# Shaping a helical minibinder against a catfish interleukin

A tyrosine near the C-terminus of this interleukin from catfish (Siluroidei) offers a binder both an aromatic face and a hydrogen-bonding hydroxyl. Around it lies a largely polar site formed by helices and a neighboring loop.

Target sequence: MRTTFSCVLCVLLVAACSAQTTSPKDLKTEGLLKQAINHLKFLINREKDNSMFLHSPTNDIKECCSRSALECFKSELKSITHKNQTVMKLARNLGKATIMNSVNTCTEEEIKKTKCMSCDSYPRVSSKQFLSNLQSRLQMAYSRL

The binder has 63 residues and approaches the site with two helices.

Starting sequence: SRRRRLKRGLHQMFQRSFERMRQLRQQIQQTGDGQRRRELERQLRQAEEQMKRDDQWYMMRGA

Structure prediction before any mutation:
């Protein structure tokens, strides 16, 4: 039976297709990222420079700390959801596994080896700078799709 | 496609910008108070502003 030869070719084709195909997961991820980015655009445009101060992961964090940084953004947002329905929607969006996975480019082994800052150790910045930092992280994740 | 090329450019812009900001923050941490530190802090603010302008440029082009 010549299926053994075909099976080897099929395995190679599947590997190539997986590297090149757009999955339904990518479309869902893009939609959720765009929704979160739109919430951020609305909030940033309405935010005053010095309205409140939040712990913010900075744009220079280690690559393999991207998920823990996003957890910090989510946690800080949850402390202020009472201020605005859009803040509540954004915080809820960031809690979705699809979004959390979208910011990560590292294997679980690489993450385990990386020492990441605790949320309380990040500098406190204005809420406008905090939202801008979050927007940059989500735009970077969007740019990889 | 054009959209995918714009997204790659956007990604490369973010990578370079974050690396530059990391380098500037390290220099600031190594620099005592004075005119040089204030200049480095100005450059960091300018790098952040340029990154935001570049991001807007890519997004308006359909990235």
């Amino acid at each position: 039976m010549r299926t053994t030869f075909s099976c080897v070719l099929c395995v190679l084709l599947v590997a190539a297709c997986s590297a090149q195909t757009t999955s339904p997961k990518d479309l869902k991820t893009e939609g959720l990222l765009k929704q979160a980015i739109n919430h951020l655009k609305f909030l940033i445009n309405r935010e005053k420079d010095n309205s409140m101060f939040l712990h913010s992961p900075t744009n220079d964090i280690k690559e393999c700390c991207s998920r823990s940084a996003l957890e910090c953004f989510k946690s800080e947002l949850k402390s202020i959801t009472h201020k605005n329905q859009t803040v509540m929607k954004l915080a809820r969006n960031l809690g979705k596994a699809t979004i959390m996975n979208s910011v990560n480019t590292c294997t679980e082994e690489e993450i385990k080896k990386t020492k990441c800052m605790s949320c309380d150790s990040y500098p406190r910045v204005s809420s406008k700078q905090f939202l801008s930092n979050l927007q940059s992280r989500l735009q970077m994740a969007y740019s990889r799709l | 496609s054009r959209r995918r090329r714009l997204k790659r450019g956007l990604h490369q812009m973010f990578q370079r910008s974050f690396e530059r900001m990391r380098q500037l923050r390290q220099q600031i941490q190594q620099t005592g108070d004075g005119q040089r530190r204030r200049e480095l802090e100005r450059q960091l603010r300018q790098a952040e502003e340029q990154m935001k302008r570049d991001d807007q440029w890519y997004m308006m082009r359909g990235a």

All structures and binding effects described here are computed, and none of these binders has been made or assayed. Each candidate carries one or more swaps in the binder and is compared with the parent, the best design up to that point.

## Candidate 1

Isoleucine in place of Phe14, with asparagine in place of Lys52, gives a poorer predicted binder. In the parent, Phe14 on helix 1 rests against target Ser136, Gln139 and Met140, while Lys52 on helix 2 only grazes target Ser132. Losing the broad ring may cost packing, but the variant has no reliable pose, and the two effects cannot be separated.

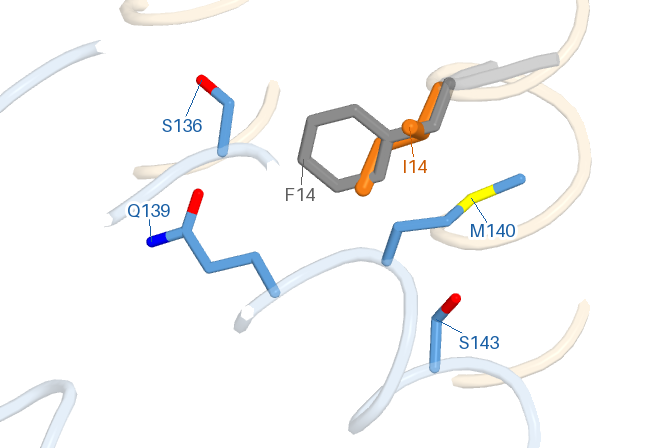
Isoleucine (orange) in place of Phe14 (gray), with target Ser136, Gln139, Met140 and Ser143 in blue. In every panel, a dashed line is a polar contact in that particular model; the discussion ignores those that don't recur across predictions.

## Candidate 2

Tyrosine in place of Met59 is predicted to diminish binding sharply. The helix 2 methionine lies against target Gln139 and Tyr142. A rigid ring may fit poorly where a flexible chain settles, although the new complex is too uncertain to confirm this.

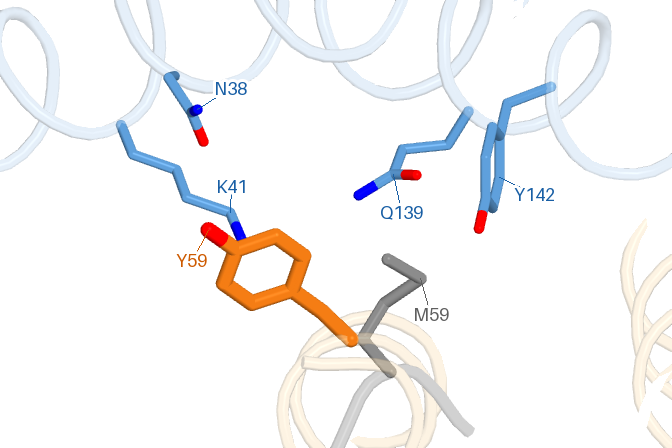
Tyrosine in place of Met59, overlaid on the parent's pose near target Gln139 and Tyr142.

## Candidate 3

With glutamine in place of Phe18 and aspartate in place of Lys52, predicted binding is greatly reduced. Phe18 on helix 1 meets target Asn59 and Met140, whereas Lys52 has little contact. Lost aromatic packing is a plausible cause, but neither swap is isolated and the variant cannot be placed confidently.

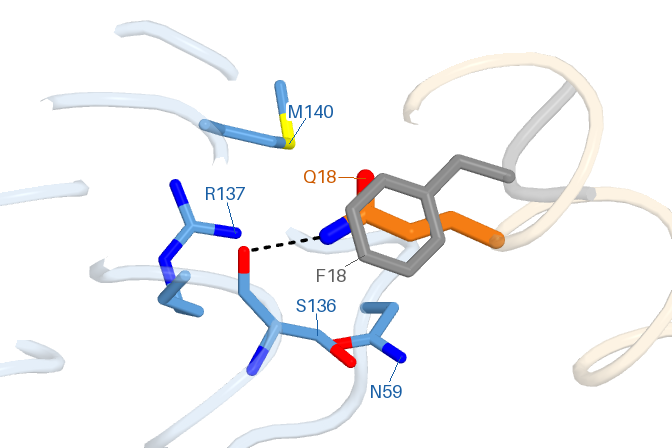
Glutamine in place of Phe18, with target Asn59, Ser136, Arg137 and Met140.

## Candidate 4

Threonine in place of Phe18 makes a far poorer predicted binder. No dependable pose emerges. This parent seems to rely on the ring's contact with target Asn59 and Met140, which a short side chain would struggle to reproduce.

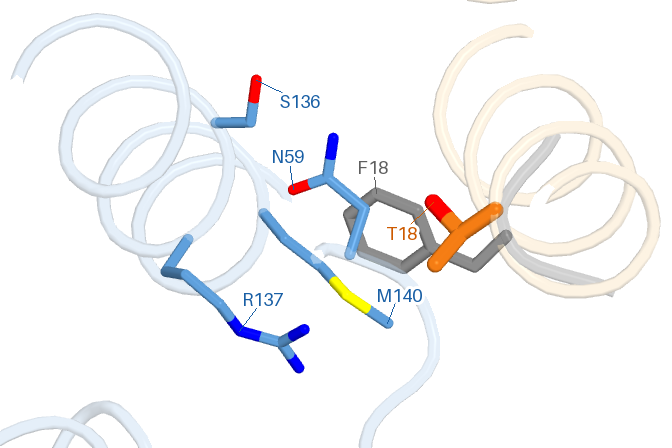
Threonine in place of Phe18, overlaid on the parent's pose near target Asn59 and Met140.

## Candidate 5

Tyrosine in place of Arg4 strongly reduces predicted binding. The arginine, early in helix 1, only brushes target Thr22, and the variant's placement is uncertain. The contacts do not explain so large a loss.

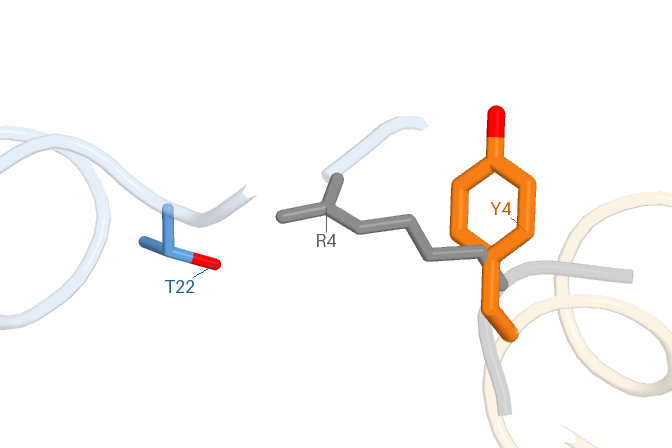
Tyrosine in place of Arg4, beside target Thr22.

## Candidate 6

Glutamine in place of Phe18, now alone, is predicted to diminish binding greatly. The complex is again poorly defined, presumably for want of the ring against target Asn59 and Met140. This swap is thus sufficient for a loss like that of candidate 3.

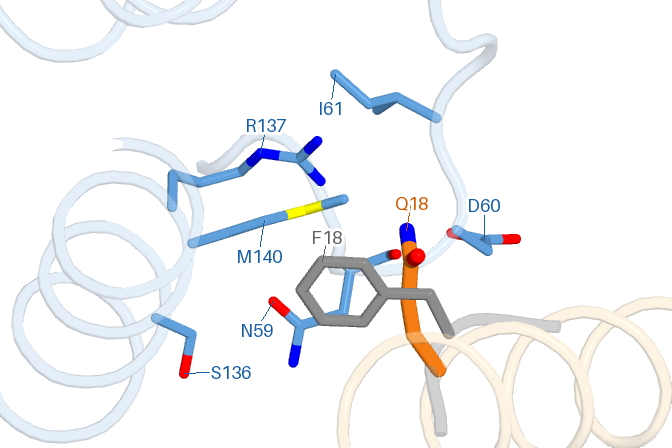
Glutamine in place of Phe18, overlaid on the parent's pose near target Asn59, Asp60 and Met140.

## Candidate 7

With threonine in place of Arg25, predicted binding is reduced. This helix 1 arginine lies along Thr58 and Asp60 of the target loop and forms a salt bridge with the aspartate. Threonine's contacts are unresolved, but it lacks the reach and charge for that pairing.

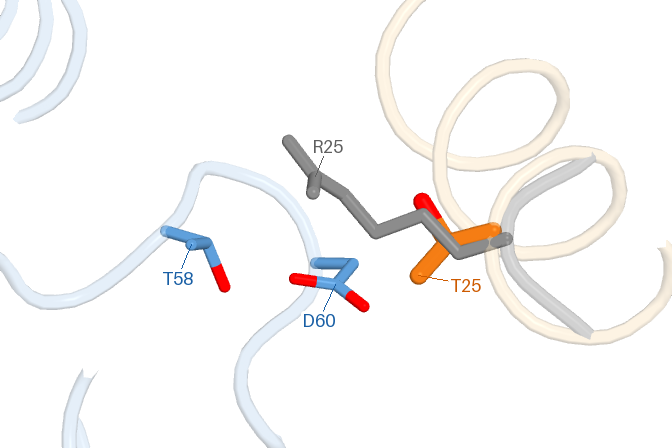
Threonine in place of Arg25, overlaid on the parent's pose beside target Thr58 and Asp60.

## Candidate 8

Leucine in place of Gly62 yields a better predicted binder and becomes the parent. Glycine, at the end of helix 2, makes no lasting contact, while leucine just reaches target Tyr142. Meanwhile, binder Asp55 loses its packing against target Gln139, and binder Ala63 loses its backbone hydrogen bond to Tyr142. The light new contact hardly explains the gain, so leucine's greater helix propensity may contribute.

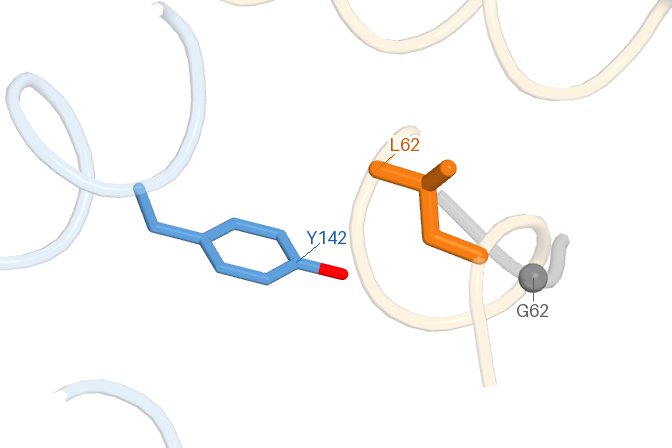
Leucine in place of Gly62, beside target Tyr142.

## Candidate 9

Methionine in place of Phe14 and tyrosine in place of Arg22 together reduce predicted binding severely. In the parent, Phe14 covers target Ser136, Gln139 and Met140, while Arg22, farther along helix 1, skims target Asp60 and Ile61. Losing the phenylalanine is the likelier cause, though there is no trustworthy pose to check.

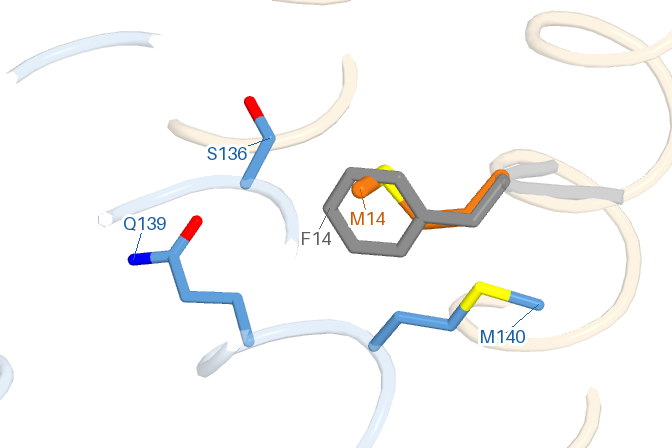
Methionine in place of Phe14, overlaid on the parent's pose near target Ser136, Gln139 and Met140.

## Candidate 10

Arginine in place of Asp55 is predicted to boost binding greatly and is carried forward. The short aspartate on helix 2 scarcely reaches target Gln139. Arginine hydrogen-bonds to target Ser132, Gln135 and Ser136, and to the Ser132 backbone. Its length and donor-rich guanidinium appear well suited to this polar helix face. Elsewhere, packing against target Ser143 passes from binder His11 to Lys7.

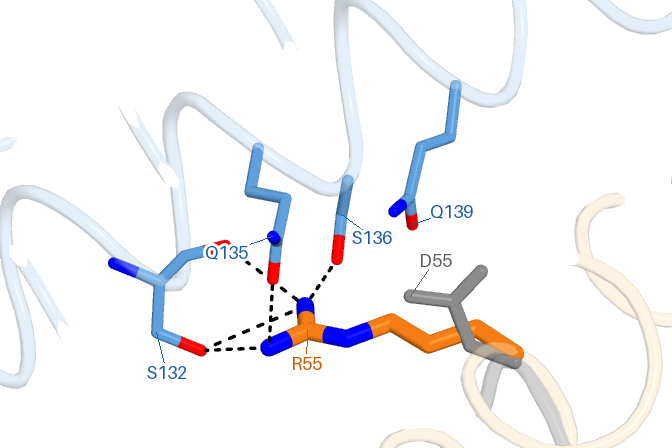
Arginine in place of Asp55, with the old binder overlaid on the new pose near target Ser132, Gln135, Ser136 and Gln139.

## Candidate 11

Lysine in place of Arg2, with glutamine in place of Glu48, makes a poorer predicted binder. Position 2 on helix 1 has no persistent contact before or after. Glu48 on helix 2 hydrogen-bonds to target Gln129, and its replacement does not. That lost bond may be responsible, but neither swap is tested alone.

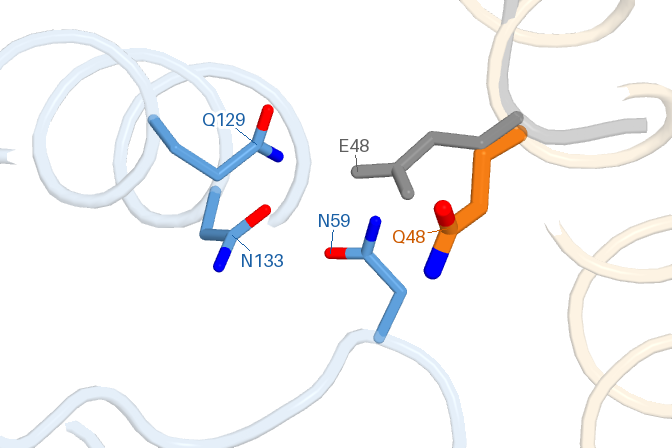
Glutamine in place of Glu48, with target Asn59, Gln129 and Asn133.

## Candidate 12

With threonine in place of Phe18 and aspartate in place of Lys52, predicted binding is improved, and both swaps enter the parent. Phe18's packing against target Asn59, Arg137 and Met140 gives way to light contact with Asn59, Asp60 and Met140. Position 52 trades a hydrogen bond to target Gln129 for a glancing touch on Ser132.

Other contacts shift. Binder Met21 now lies against target Asp60, whose backbone accepts a hydrogen bond from binder Arg22. At target Ser143, binder His11 exchanges a hydrogen bond for packing and Lys7 loses its packing, while binder Phe14 eases off target Ser136.

The same threonine greatly reduces predicted binding in candidate 4. Perhaps Arg55 and Leu62 now steady the complex enough for helix 1 to settle differently, or perhaps Asp52 compensates. Neither new swap can take the credit alone.

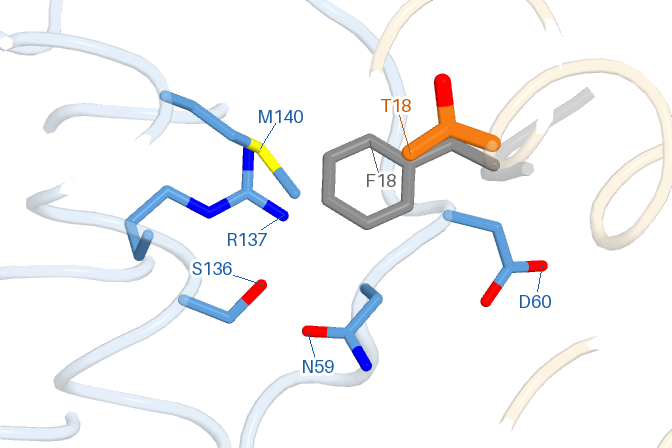
Threonine in place of Phe18, with target Asn59, Asp60, Arg137 and Met140.

## Candidate 13

Arginine in place of Glu49 leaves predicted binding essentially unchanged, and the parent stays. Neither side chain engages the target steadily from this helix 2 position, which probably explains why reversing the charge matters so little.

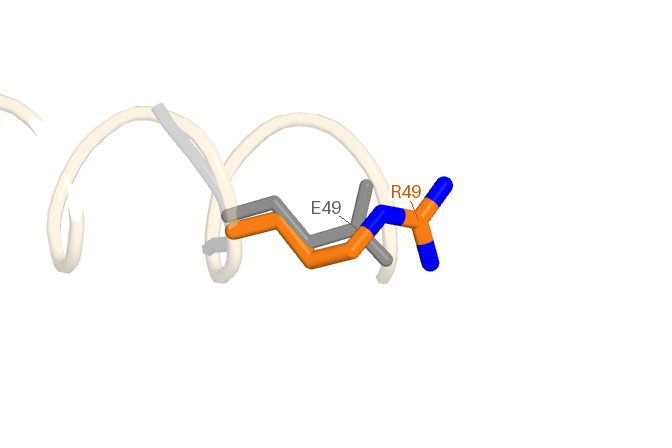
Arginine in place of Glu49, with no target residue near enough to draw.

## Candidate 14

Glutamate in place of Lys7 and glycine in place of Leu10 produce a much poorer predicted binder. On the parent's helix 1, Lys7 forms a salt bridge with target Glu30 and leans on Tyr142, while Leu10 covers target Ser143. The variant has no reliable placement. Charge repulsion, lost packing and a helix loosened by glycine could all contribute.

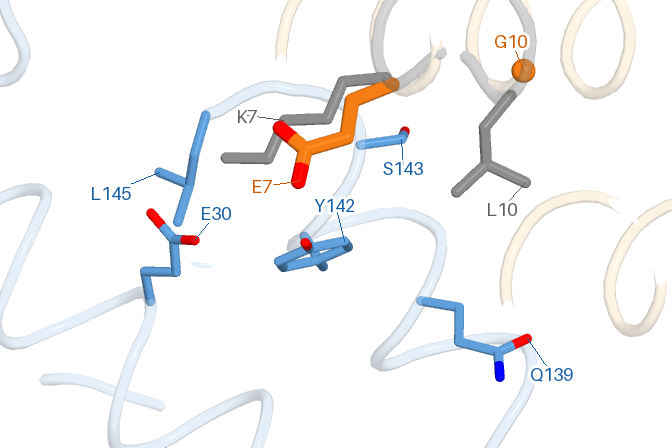
Glutamate in place of Lys7 and glycine in place of Leu10, overlaid on the parent's pose near target Glu30, Tyr142 and Ser143.

## Candidate 15

With asparagine in place of Met51, predicted binding is about the same, and the swap is not kept. This helix 2 position gives up packing against target Asn59 for a hydrogen bond to target Ser136. Binder Thr18 and Met21 now pack against Asn59, so gains and losses may cancel.

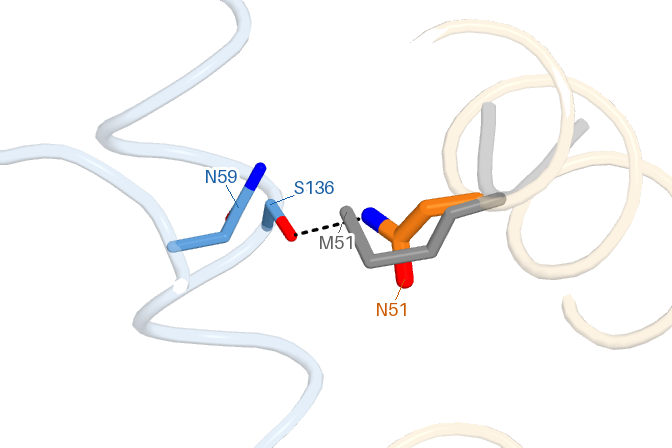
Asparagine in place of Met51, with target Asn59 and Ser136.

## Candidate 16

Leucine in place of Arg3 makes no appreciable difference to predicted binding, so the parent stands. The helix 1 arginine pairs with target Glu30 but also sits near the positive target Lys34. Leucine makes no steady contact, plausibly removing an attraction and a repulsion together.

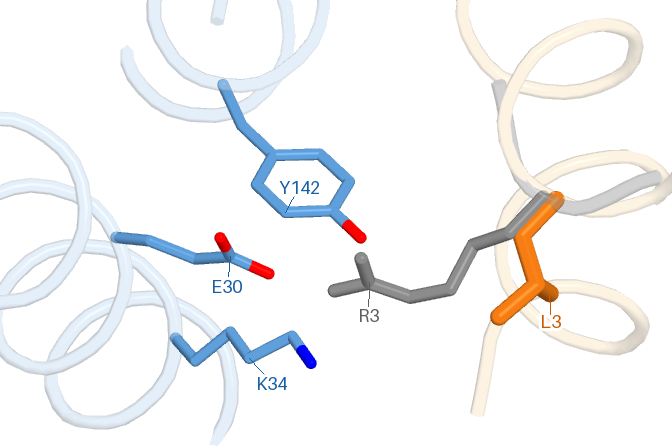
Leucine in place of Arg3, with target Glu30, Lys34 and Tyr142.

## Candidate 17

Glutamate in place of Leu10 is predicted to diminish binding greatly. It still packs against target Ser143 and adds a hydrogen bond to target Gln139, but the surrounding interface rearranges. Binder Lys7 loses its salt bridge to target Glu30 and bonds to the backbone of target Leu145. Binder Arg55 releases the target's Ser132 backbone and packs against Gln139, while binder Met59 shifts from target Tyr142 to Gln135. The added bond apparently cannot repay these disruptions.

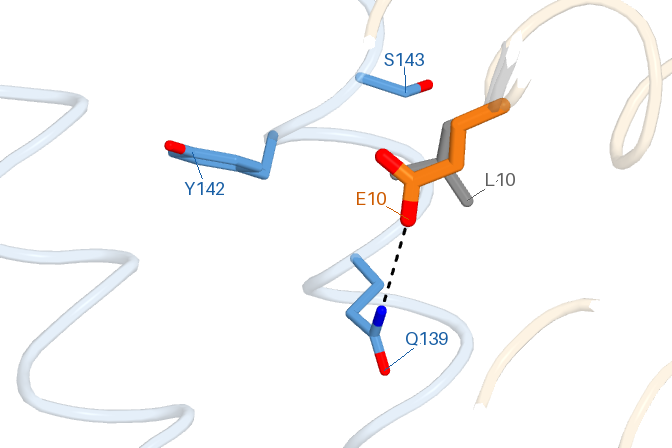
Glutamate in place of Leu10, with target Gln139, Tyr142 and Ser143.

## Candidate 18

Lysine in place of Met21, with serine in place of Asp52, reduces predicted binding. Methionine on helix 1 rests against target Asp60, whereas lysine only skims Asn59 and Asp60. Serine gives up a faint contact with target Ser132. Binder Arg22 also loses its bond to the Asp60 backbone, although binder Met59 gains packing against target Ile37. A looser fit at the loop may explain the result, but either swap could contribute.

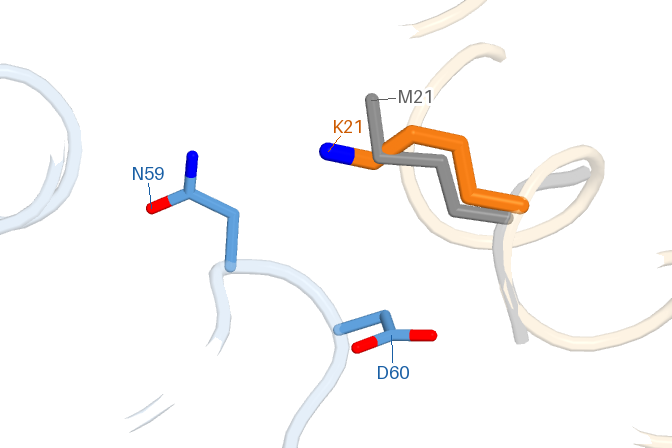
Lysine in place of Met21, with target Asn59 and Asp60.

## Candidate 19

Tyrosine in place of Arg22 leaves predicted binding roughly level and is not adopted. Arginine hydrogen-bonds to the backbone of target Asp60 and Ile61, while tyrosine merely brushes Asp60, so those bonds seem dispensable. This also points toward the Phe14 swap as the cause of the loss in candidate 9, though the parent differs.

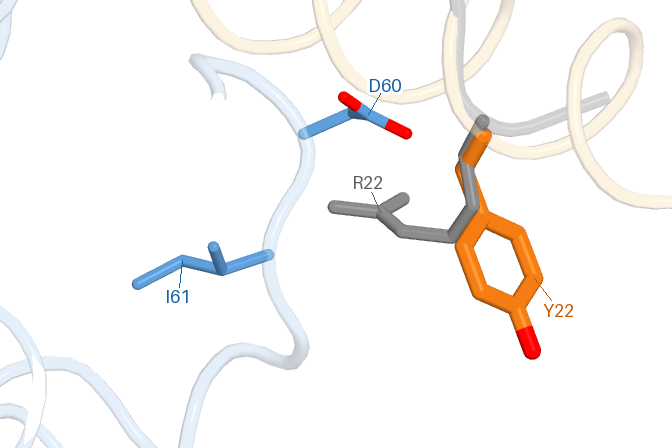
Tyrosine in place of Arg22, with target Asp60 and Ile61.

## The resulting design

Candidate 12 is the best of the series and a far better predicted binder than the start. It carries threonine in place of Phe18, aspartate in place of Lys52, arginine in place of Asp55 and leucine in place of Gly62.

Final sequence: SRRRRLKRGLHQMFQRSTERMRQLRQQIQQTGDGQRRRELERQLRQAEEQMDRDRQWYMMRLA

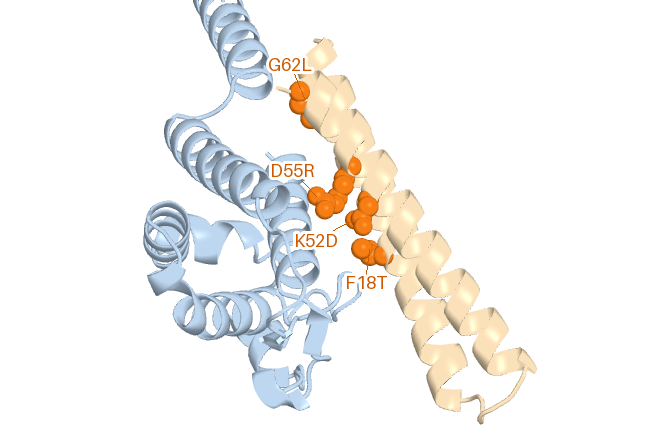
The final complex, with the target pale blue, the binder pale orange and side chains that differ from the start as orange spheres.

## What this target wants from a binder

Along the target helix from Ser132 to Arg144, the predictions favor a long hydrogen-bond donor, arginine, at binder position 55, beside nonpolar packing from Leu10, Phe14 and the flexible Met59. Binder His11 adds contact here, and leucine is preferred to glycine at position 62. On either flank, the modelled interface pairs positive side chains with target acids: Lys7 with Glu30, and Arg25 with Asp60, against which binder Met21 also packs. Support for Lys7, Phe14 and Met21, as for Glu48, comes only from paired swaps.

The predictions argue against glutamate at binder position 10, tyrosine at 4 or 59, and a short neutral residue at 25, while positions 3, 22, 49 and 51 tolerate the single swaps tried. Position 18 depends on context: its ring is favored in the starting design, and threonine is accommodated only in the design that also carries Asp52, Arg55 and Leu62.